Antibody Fv variants against a bacterial HTH HARE-type domain

The site on this bacterial HTH HARE-type domain-containing protein posed a mixed chemical problem. Short strands offered nonpolar surface with charged residues close by, while the adjoining loops mingled aromatic rings with acidic and polar groups. A binder had to cover the greasy parts without leaving buried polar atoms unpaired. Nothing was measured at the bench: all structures and outcomes were computed.

Target sequence: MTLHEAIVQVLQEARRPMTTREIADAVNQRKLYHRKDGKPVPAKQIGARVNNHPELFIKDNSKIGLVHWQDTHV

Starting Fv: VH: EVQLVESGGGLIQPGGSLRLSCAASGFTFSDFNMSWVRQAPGKGLEWVSVISHFGGTRYADSVKGRFTISRDNSKNTLYLQMSSLRAEDTAVYYCARGRGGALDYWGQGTMVTVSS VL: DIQMTQSPFTLSASVGDRVTITCRASQSIKNYLNWYQQKPGKAPKLLIYAANKLQSGVPSRFSGSESGTDFTLTISSLQPEDFATYYCQQSYNLTYTFGQGTKVEIK

Modelled complex:
């Protein structure tokens, strides 16, 4: 799956807003996304991907949530 | 059964303030984004404001700085605090539930008339 | 702001006609496009979500399609109860812009 799809899945399952660090840890621990270089996804990359998908994500108080909680379109 | 019931509409003079309420039932209110949408008499739909399930807000440019959306999840209630009202704010105001961005349930609307 | 340009503004058709209503987004909105029906004196009703998915309880004569930033609502065989105003609405971000509406009048 894509990184933004992995982030959506993590947030849907958590049912709460999460920091970029929390999301990165969940994506890496669950192996939801594989980088070409084989390295773990850093929190900075989560933040960048979130910023590029305003249709999916909203930031509030340093936490990231889903724009459309129910039935998010990915 | 999902129900949304707006209240608080009425006749107000320009420059006045009014608070609309929307009572929600039949679903887990805290899981959903909620919106206000208005319709001036004989005109089309105009989105006014949205509040996300965790409290983030957005406003149409026409109401920024004058309207404040809020929610009280413990009371299953959505609010719209309207200030500095103008004649062009005259409309039926609908409360609507967001599911994946689609507004799948709407209230009956409450009429706000701003007239001198 | 993402602007939604809807056409036509008014459409006259006969029962049984195929009716097509078009909405154009000012930028890419992917499939975050919804269609609503509104009858006089009533709240709008969701017909189509995610550009082409039929809302529960909506007759199968309604369908949606997309091509780039152009979106289409089609009524395959117009029925008397389909006399209404139709709106598109984008939901690409946490703002929801509506088209101007298309009034479908039964001839």
């Amino acid at each position: 799956m894509t990184l933004h799809e992995a982030i959506v899945q993590v947030l849907q399952e958590a049912r709460r807003p999460m920091t970029t660090r929390e999301i990165a840890d969940a994506v890496n621990q669950r192996k939801l996304y594989h980088r070409k270089d084989g390295k773990p996804v850093p929190a900075k990359q989560i933040g960048a991907r979130v910023n590029n998908h305003p249709e999916l994500f909203i930031k509030d108080n340093s936490k990231i949530g889903l724009v459309h909680w129910q039935d998010t379109h990915v | 059964e999902v129900q949304l019931v707006e209240s608080g509409g009425g006749l107000i003079q320009p420059g006045g303030s009014l608070r609309l309420s929307c009572a929600a039932s039949g679903f887990t209110f805290s899981d959903f984004n909620m919106s206000w949408v208005r319709q001036a008499p004989g005109k089309g739909l105009e989105w006014v404001s949205v509040i996300s399930h965790f409290g983030g807000t957005r406003y149409a440019d026409s109401v920024k700085g004058r309207f404040t959306i809020s929610r009280d999840n413990s009371k299953n209630t959505l609010y719209l605090q309207m200030s500095s009202l103008r004649a062009e704010d005259t409309a039926v105001y609908y409360c609507a539930r967001g599911r994946g961005g689609a507004l799948d349930y709407w209230g009956q609307g409450t009429m706000v008339t701003v007239s001198s | 702001d993402i602007q939604m340009t809807q056409s036509p503004f008014t459409l006259s058709a006969s029962v049984g006609d195929r009716v097509t209503i078009t909405c154009r987004a000012s930028q890419s909105i992917k499939n975050y496009l919804n269609w609503y029906q509104q009858k006089p004196g009533k709240a709008p009703k969701l017909l189509i979500y995610a550009a082409n998915k039929l809302q529960s309880g909506v007759p199968s004569r309604f369908s949606g399609s997309e091509s780039g930033t152009d979106f289409t609502l089609t009524i395959s065989s117009l029925q008397p109860e389909d006399f209404a105003t139709y709106y598109c609405q984008q939901s690409y971000n946490l703002t929801y812009t509506f088209g101007q509406g298309t009034k479908v009048e039964i001839k």

HC and LC mark the binder's heavy and light chains, each numbered sequentially rather than by an antibody scheme; residues without a chain label belong to the target. Each variant was made from the best design so far, the incumbent, and compared with it.

In the starting model, HC F54 lay against target P17, I58, D60 and G65, with HC R58 also on I58 and HC H53 on W69. HC N33 hydrogen-bonded to the backbone of V67. LC Y32 rested on H68, which also hydrogen-bonded to the LC S91 backbone, while LC Y92 met E55 and LC L94 met V67.

1. HC R58W + LC K30S probably left the binder holding the target less tightly, by prediction. HC R58 had rested on I58, whereas LC K30 had no steady partner. The variant could not be placed reliably, so its contacts were unknown. A rigid indole may have fitted poorly where flexible arginine had lain, but the substitutions were not separated. Neither was kept.

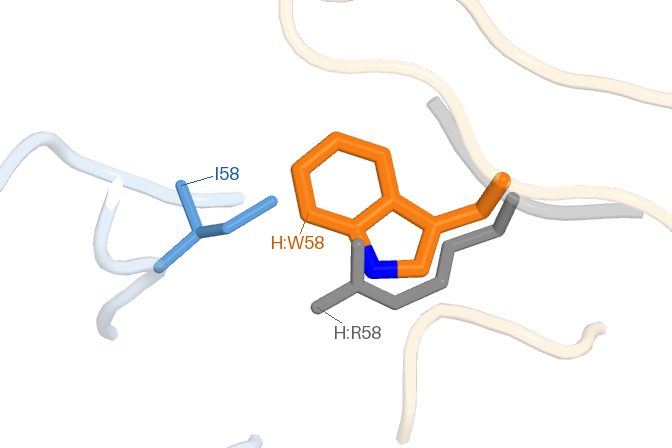
HC R58W near target I58, overlaid on the earlier design's pose, with the old side chain gray, the new one orange and target residues blue. These views use one predicted model apiece and draw its polar contacts as dashes; the discussion ignores those that don't recur across predictions.

2. Predicted binding after HC R99H + LC Y92N + LC Y96S was weaker. LC Y92 had leaned on E55, while HC R99 had only grazed Q70 and D71, and LC Y96 had grazed H68. No dependable structure emerged. Losing aromatic surface and a positive charge near an acidic loop were both plausible costs, and the incumbent stayed.

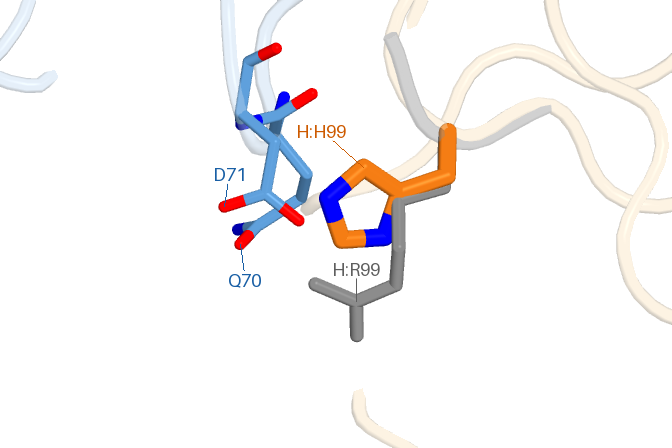
HC R99H beside target Q70 and D71, overlaid on the earlier design's pose.

3. Modelled binding strength for the HC H53I + HC G100R + LC K30R variant seemed lower than for the incumbent. The ring of HC H53 had covered W69, and HC G100 had sat at the edge of H68, Q70 and D71. Removing that ring, or putting a long cation in place of glycine, may have disturbed the fit, but the new arrangement was too uncertain to tell. The variant was dropped.

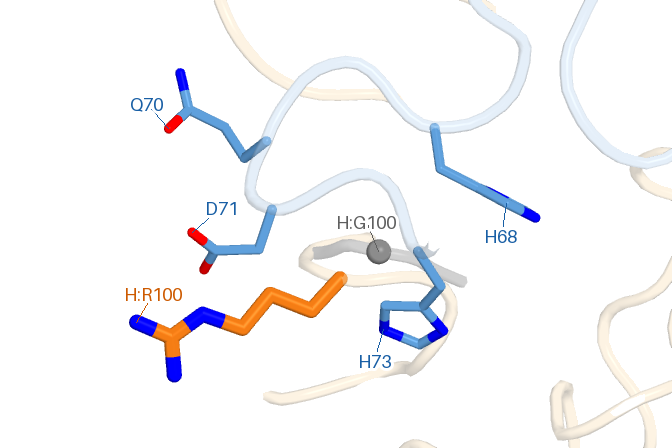
HC G100R with target H68, Q70, D71 and H73, overlaid on the earlier design's pose.

4. In the model, HC D31E + LC L94V probably loosened the binder's hold. HC D31 had brushed W69 and Q70, and LC L94 had sat against V67. Both substitutions preserved chemical character while changing reach, so valine may have fallen short of its nonpolar partner. No trustworthy geometry was available to check this, and neither was retained.

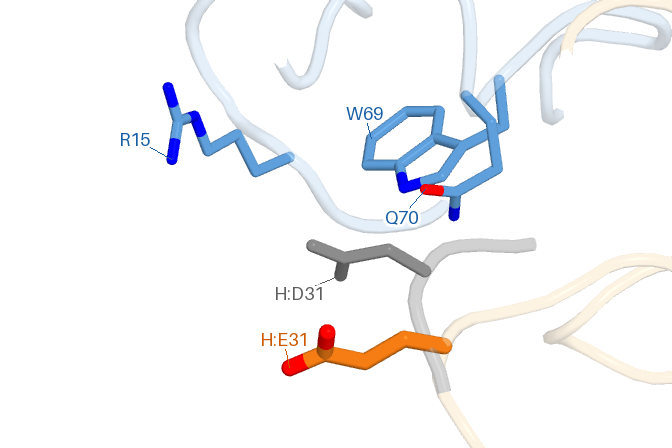
HC D31E with target R15, W69 and Q70.

5. Computed binding after HC H53N + HC R58T + HC R99S was weaker. Smaller polar groups replaced the side chains that had covered W69 and I58 and approached D71. The binding mode was unresolved, leaving reduced packing and lost positive charge as possible explanations. The incumbent was unchanged.

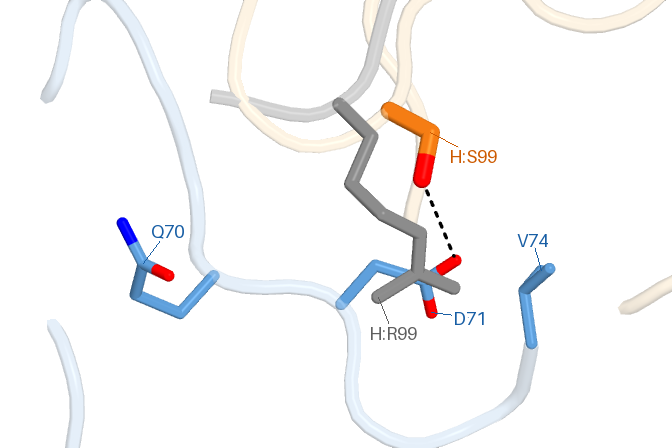
HC R99S with target Q70, D71 and V74.

6. Predicted affinity for the HC F54M + LC L94F variant seemed lower than for the incumbent. The flat ring of HC F54 had spanned P17, I58, D60 and G65, a surface that flexible methionine might cover less well. LC F94 might also have crowded V67. With no settled placement of the variant, both ideas remained inferences, and it was set aside.

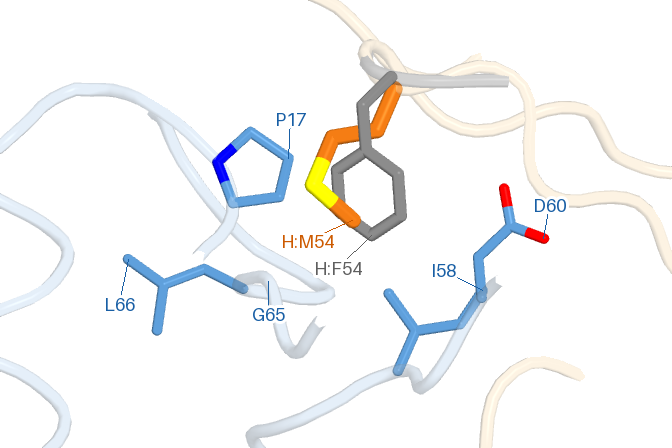
HC F54M with target P17, I58, D60, G65 and L66.

7. HC D31M + HC G56I + LC Y96T probably left the binder holding about as tightly as before, as modelled. HC M31 exchanged marginal contact with W69 and Q70 for packing against R15. HC I56 lay on I58 and D60, where glycine had only skimmed I58. However, HC F54 lost D60, and LC T96 lost the tyrosine's faint contact with H68. Gains and losses may have cancelled, and the starting design remained the incumbent.

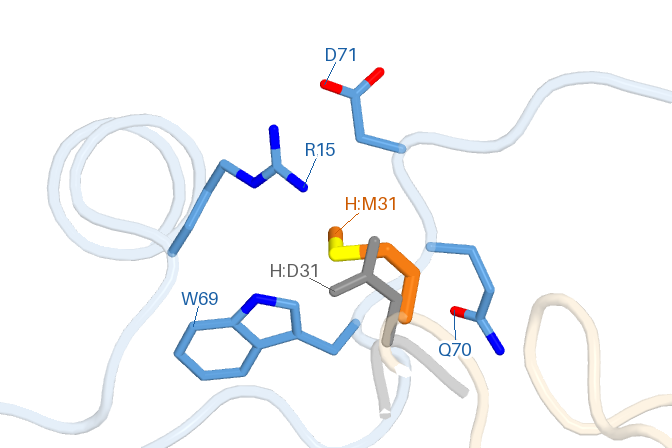
HC D31M with target R15, W69, Q70 and D71.

8. Binding after HC R99E + LC N31H + LC S91N was predicted to be weaker. Reversing the charge of HC R99 could have repelled nearby D71. LC S91 had bonded to H68 through its backbone, so any effect on that bond would have been indirect, and LC N31 had made no lasting contact. The variant gave no reliable complex and was not kept.

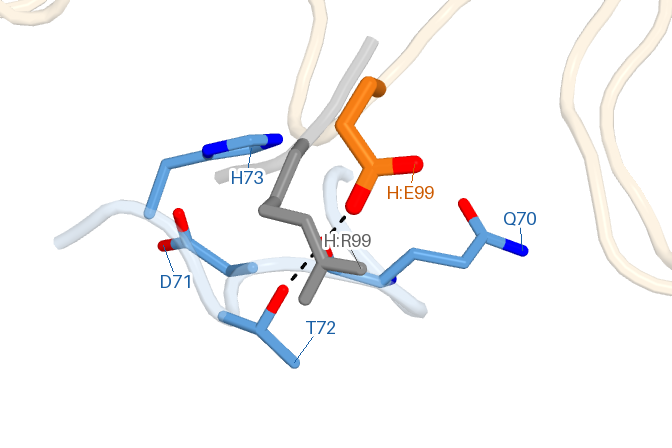
HC R99E with target Q70, D71, T72 and H73.

9. Computed binding strength for the HC F54N + HC G101T variant appeared lower than for the incumbent. A small amide replaced the ring over P17 and I58, and a branched residue replaced glycine at the margin of H68. The new contacts could not be established. The result fitted a need for the HC F54 ring without isolating it, and the incumbent stood.

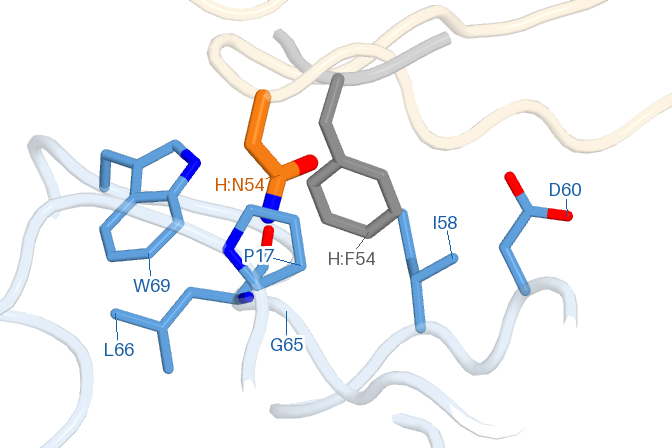
HC F54N with target P17, I58, D60, G65, L66 and W69.

10. HC G56R + HC R99Q was expected to leave the binder holding less tightly. HC G56 had skimmed I58, and HC R99 had skimmed Q70 and D71; where their replacements lay was unclear. Isoleucine had been tolerated at HC position 56 in variant 7, so arginine's length or charge, or the loss of a cation near D71, seemed likelier causes than losing glycine itself. Neither substitution went forward.

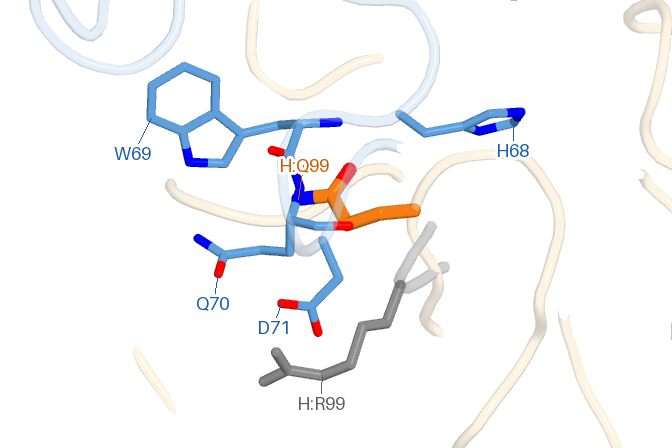
HC R99Q with target H68, W69, Q70 and D71, overlaid on the earlier design's pose.

11. Modelled binding after LC L94F + LC Y96V was weaker. These positions had faced V67 and, lightly, H68, but the variant found no convincing orientation. Since variant 7 had tolerated losing the LC Y96 ring, suspicion fell more on LC L94F. Together with variants 4 and 6, this suggested that leucine's size suited V67. The incumbent was retained.

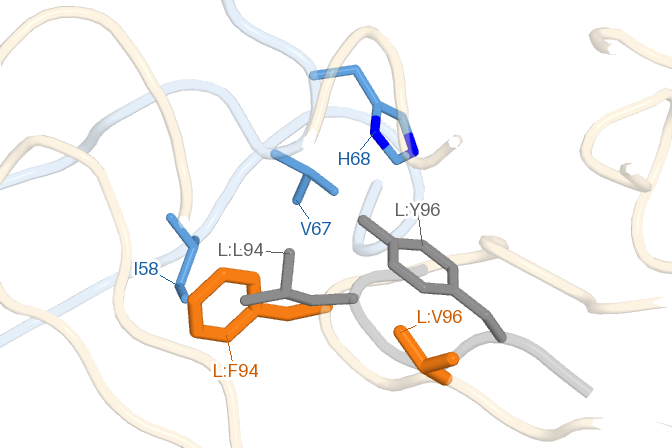
LC L94F + LC Y96V with target I58, V67 and H68.

12. Predicted binding strength for the HC N33Y + HC G101S variant seemed higher than for the incumbent. HC N33 had bonded to the V67 backbone; HC Y33 instead reached the L66 backbone, packed against V67 and W69, and hydrogen-bonded to W69. Tyrosine's ring and hydroxyl plausibly suited this mixture of nonpolar surface and polar atoms. HC S101, like glycine, only brushed H68. Elsewhere, HC F54 gained contact with K63, and HC R58 bonded to the P54 backbone. The contacts pointed toward the tyrosine, although it was not tested alone. Both substitutions entered the new incumbent.

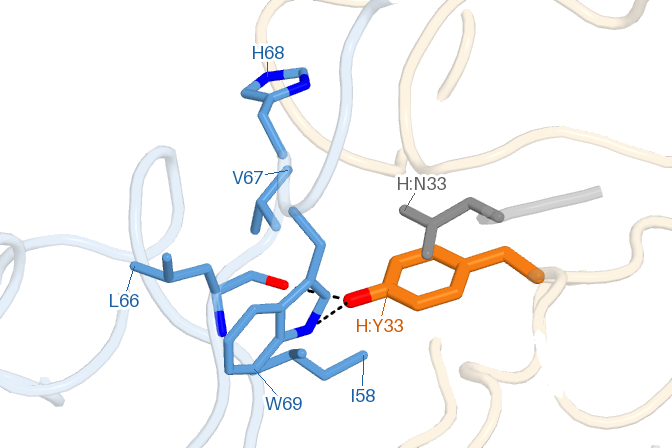
HC N33Y with target I58, L66, V67, H68 and W69.

13. By prediction, HC H53Y + HC G100S probably tightened the binder's hold. HC Y53 kept histidine's contact with W69 and extended to P17, whose ring offered a good partner for an aromatic face. HC S100 only grazed Q70, where glycine had also skirted H68 and D71. The hydrogen bonds from HC Y33 to W69 and from the LC S91 backbone to H68 disappeared, so broader packing may have outweighed them. Both substitutions were carried forward.

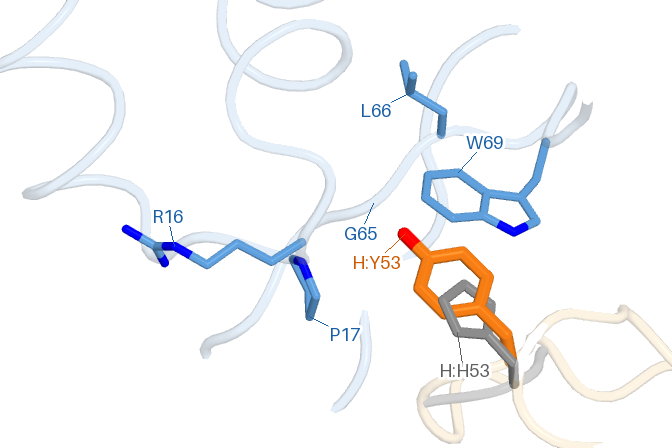
HC H53Y with target R16, P17, G65, L66 and W69.

14. Computed binding after HC Y53K + LC Y92N was much weaker. HC K53 still lay on W69 but lost P17. LC N92 retained the backbone hydrogen bond that LC Y92 made to H68 in the incumbent, but no longer covered E55. HC F54 gained W69 while losing I58, K63 and G65. The bonds from HC Y33 to W69 and LC S91 to H68 returned, apparently too little to repay the lost aromatic packing. The variant was discarded.

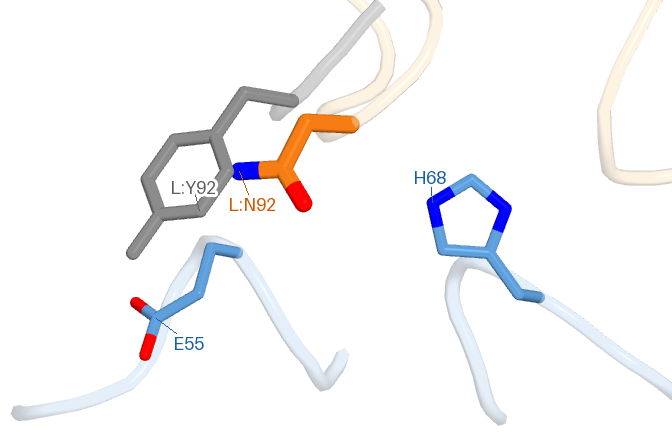
LC Y92N with target E55 and H68.

15. Modelled affinity for the HC F32I + HC S100F + LC T95H variant seemed far higher than for the incumbent. HC F100 packed against Q70, which serine had hardly reached, plausibly by offering a broad face to the glutamine side chain. HC I32 lightly touched D71, where phenylalanine had had no steady partner, and LC position 95 still made no consistent contact. Target H73 gained packing from HC T28 and a hydrogen bond from HC D31, suggesting a better fit along the target's C-terminal loop. Credit could not be divided, and all three substitutions were kept.

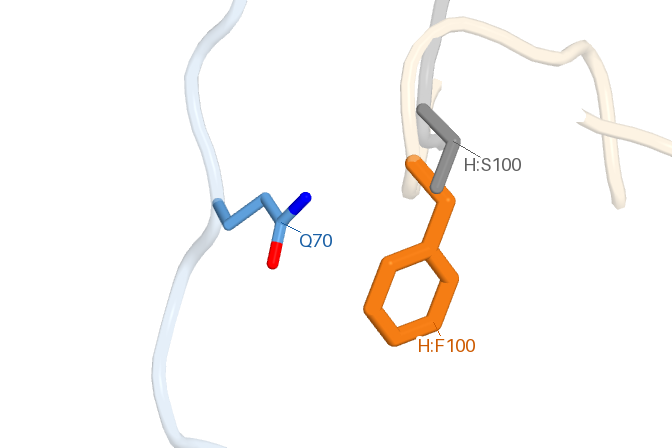
HC S100F with target Q70.

16. In the model, HC Y53K + HC F100W probably left the binder holding far less tightly. HC K53 lost P17 and scarcely reached W69, while HC W100 left Q70 and merely brushed H73. HC T28 lost H73, and HC D31 lost its bonds to W69 and H73; a new bond from the HC G56 backbone to D60 did not compensate. Lysine again looked a poor replacement for the ring, and the indole may have been too large, though neither was isolated. The incumbent stayed.

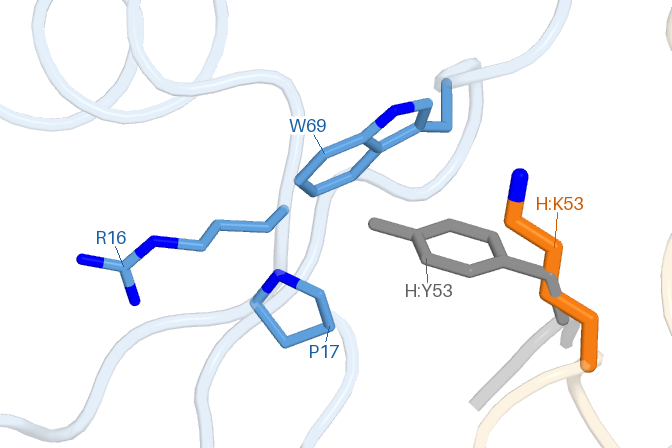
HC Y53K with target R16, P17 and W69.

The best design overall was variant 15, predicted to bind far more strongly than the start, with a confidently modelled interface. Relative to the start, it carried HC F32I + HC N33Y + HC H53Y + HC G100F + HC G101S + LC T95H.

Final Fv: VH: EVQLVESGGGLIQPGGSLRLSCAASGFTFSDIYMSWVRQAPGKGLEWVSVISYFGGTRYADSVKGRFTISRDNSKNTLYLQMSSLRAEDTAVYYCARGRFSALDYWGQGTMVTVSS VL: DIQMTQSPFTLSASVGDRVTITCRASQSIKNYLNWYQQKPGKAPKLLIYAANKLQSGVPSRFSGSESGTDFTLTISSLQPEDFATYYCQQSYNLHYTFGQGTKVEIK

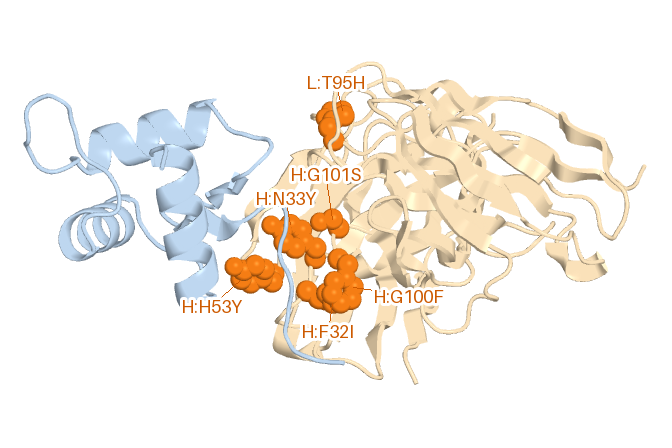
The whole final complex, with the target pale blue, the binder pale orange and side chains that differ from the start as orange spheres.

The predictions favored a binder that spread aromatic rings across this site. These were HC Y33 on V67 and W69, with a hydrogen bond to the L66 backbone; HC Y53 bridging P17 and W69; HC F54 over P17 and the strand residues I58, D60, K63, I64 and G65; and HC F100 on Q70. The light chain added LC Y32 on H68, LC Y92 on E55, and the medium-sized aliphatic LC L94 on I58 and V67.

Around that packing, the favored design supplied polar partners. HC R99 formed a salt bridge with D71 and bonded to the H73 backbone, HC R58 bonded to the backbones of P54 and F57, HC D31 to W69 and H73, and HC S101 to H68. The predictions disfavored variants that removed the rings at HC 53, HC 54 or LC 92, replaced either of those arginines, resized LC L94, or put arginine or tryptophan at HC 100. Lysine at HC 53 appeared in both of the large predicted losses. Because substitutions always came in groups, each of these single-position preferences remained an inference.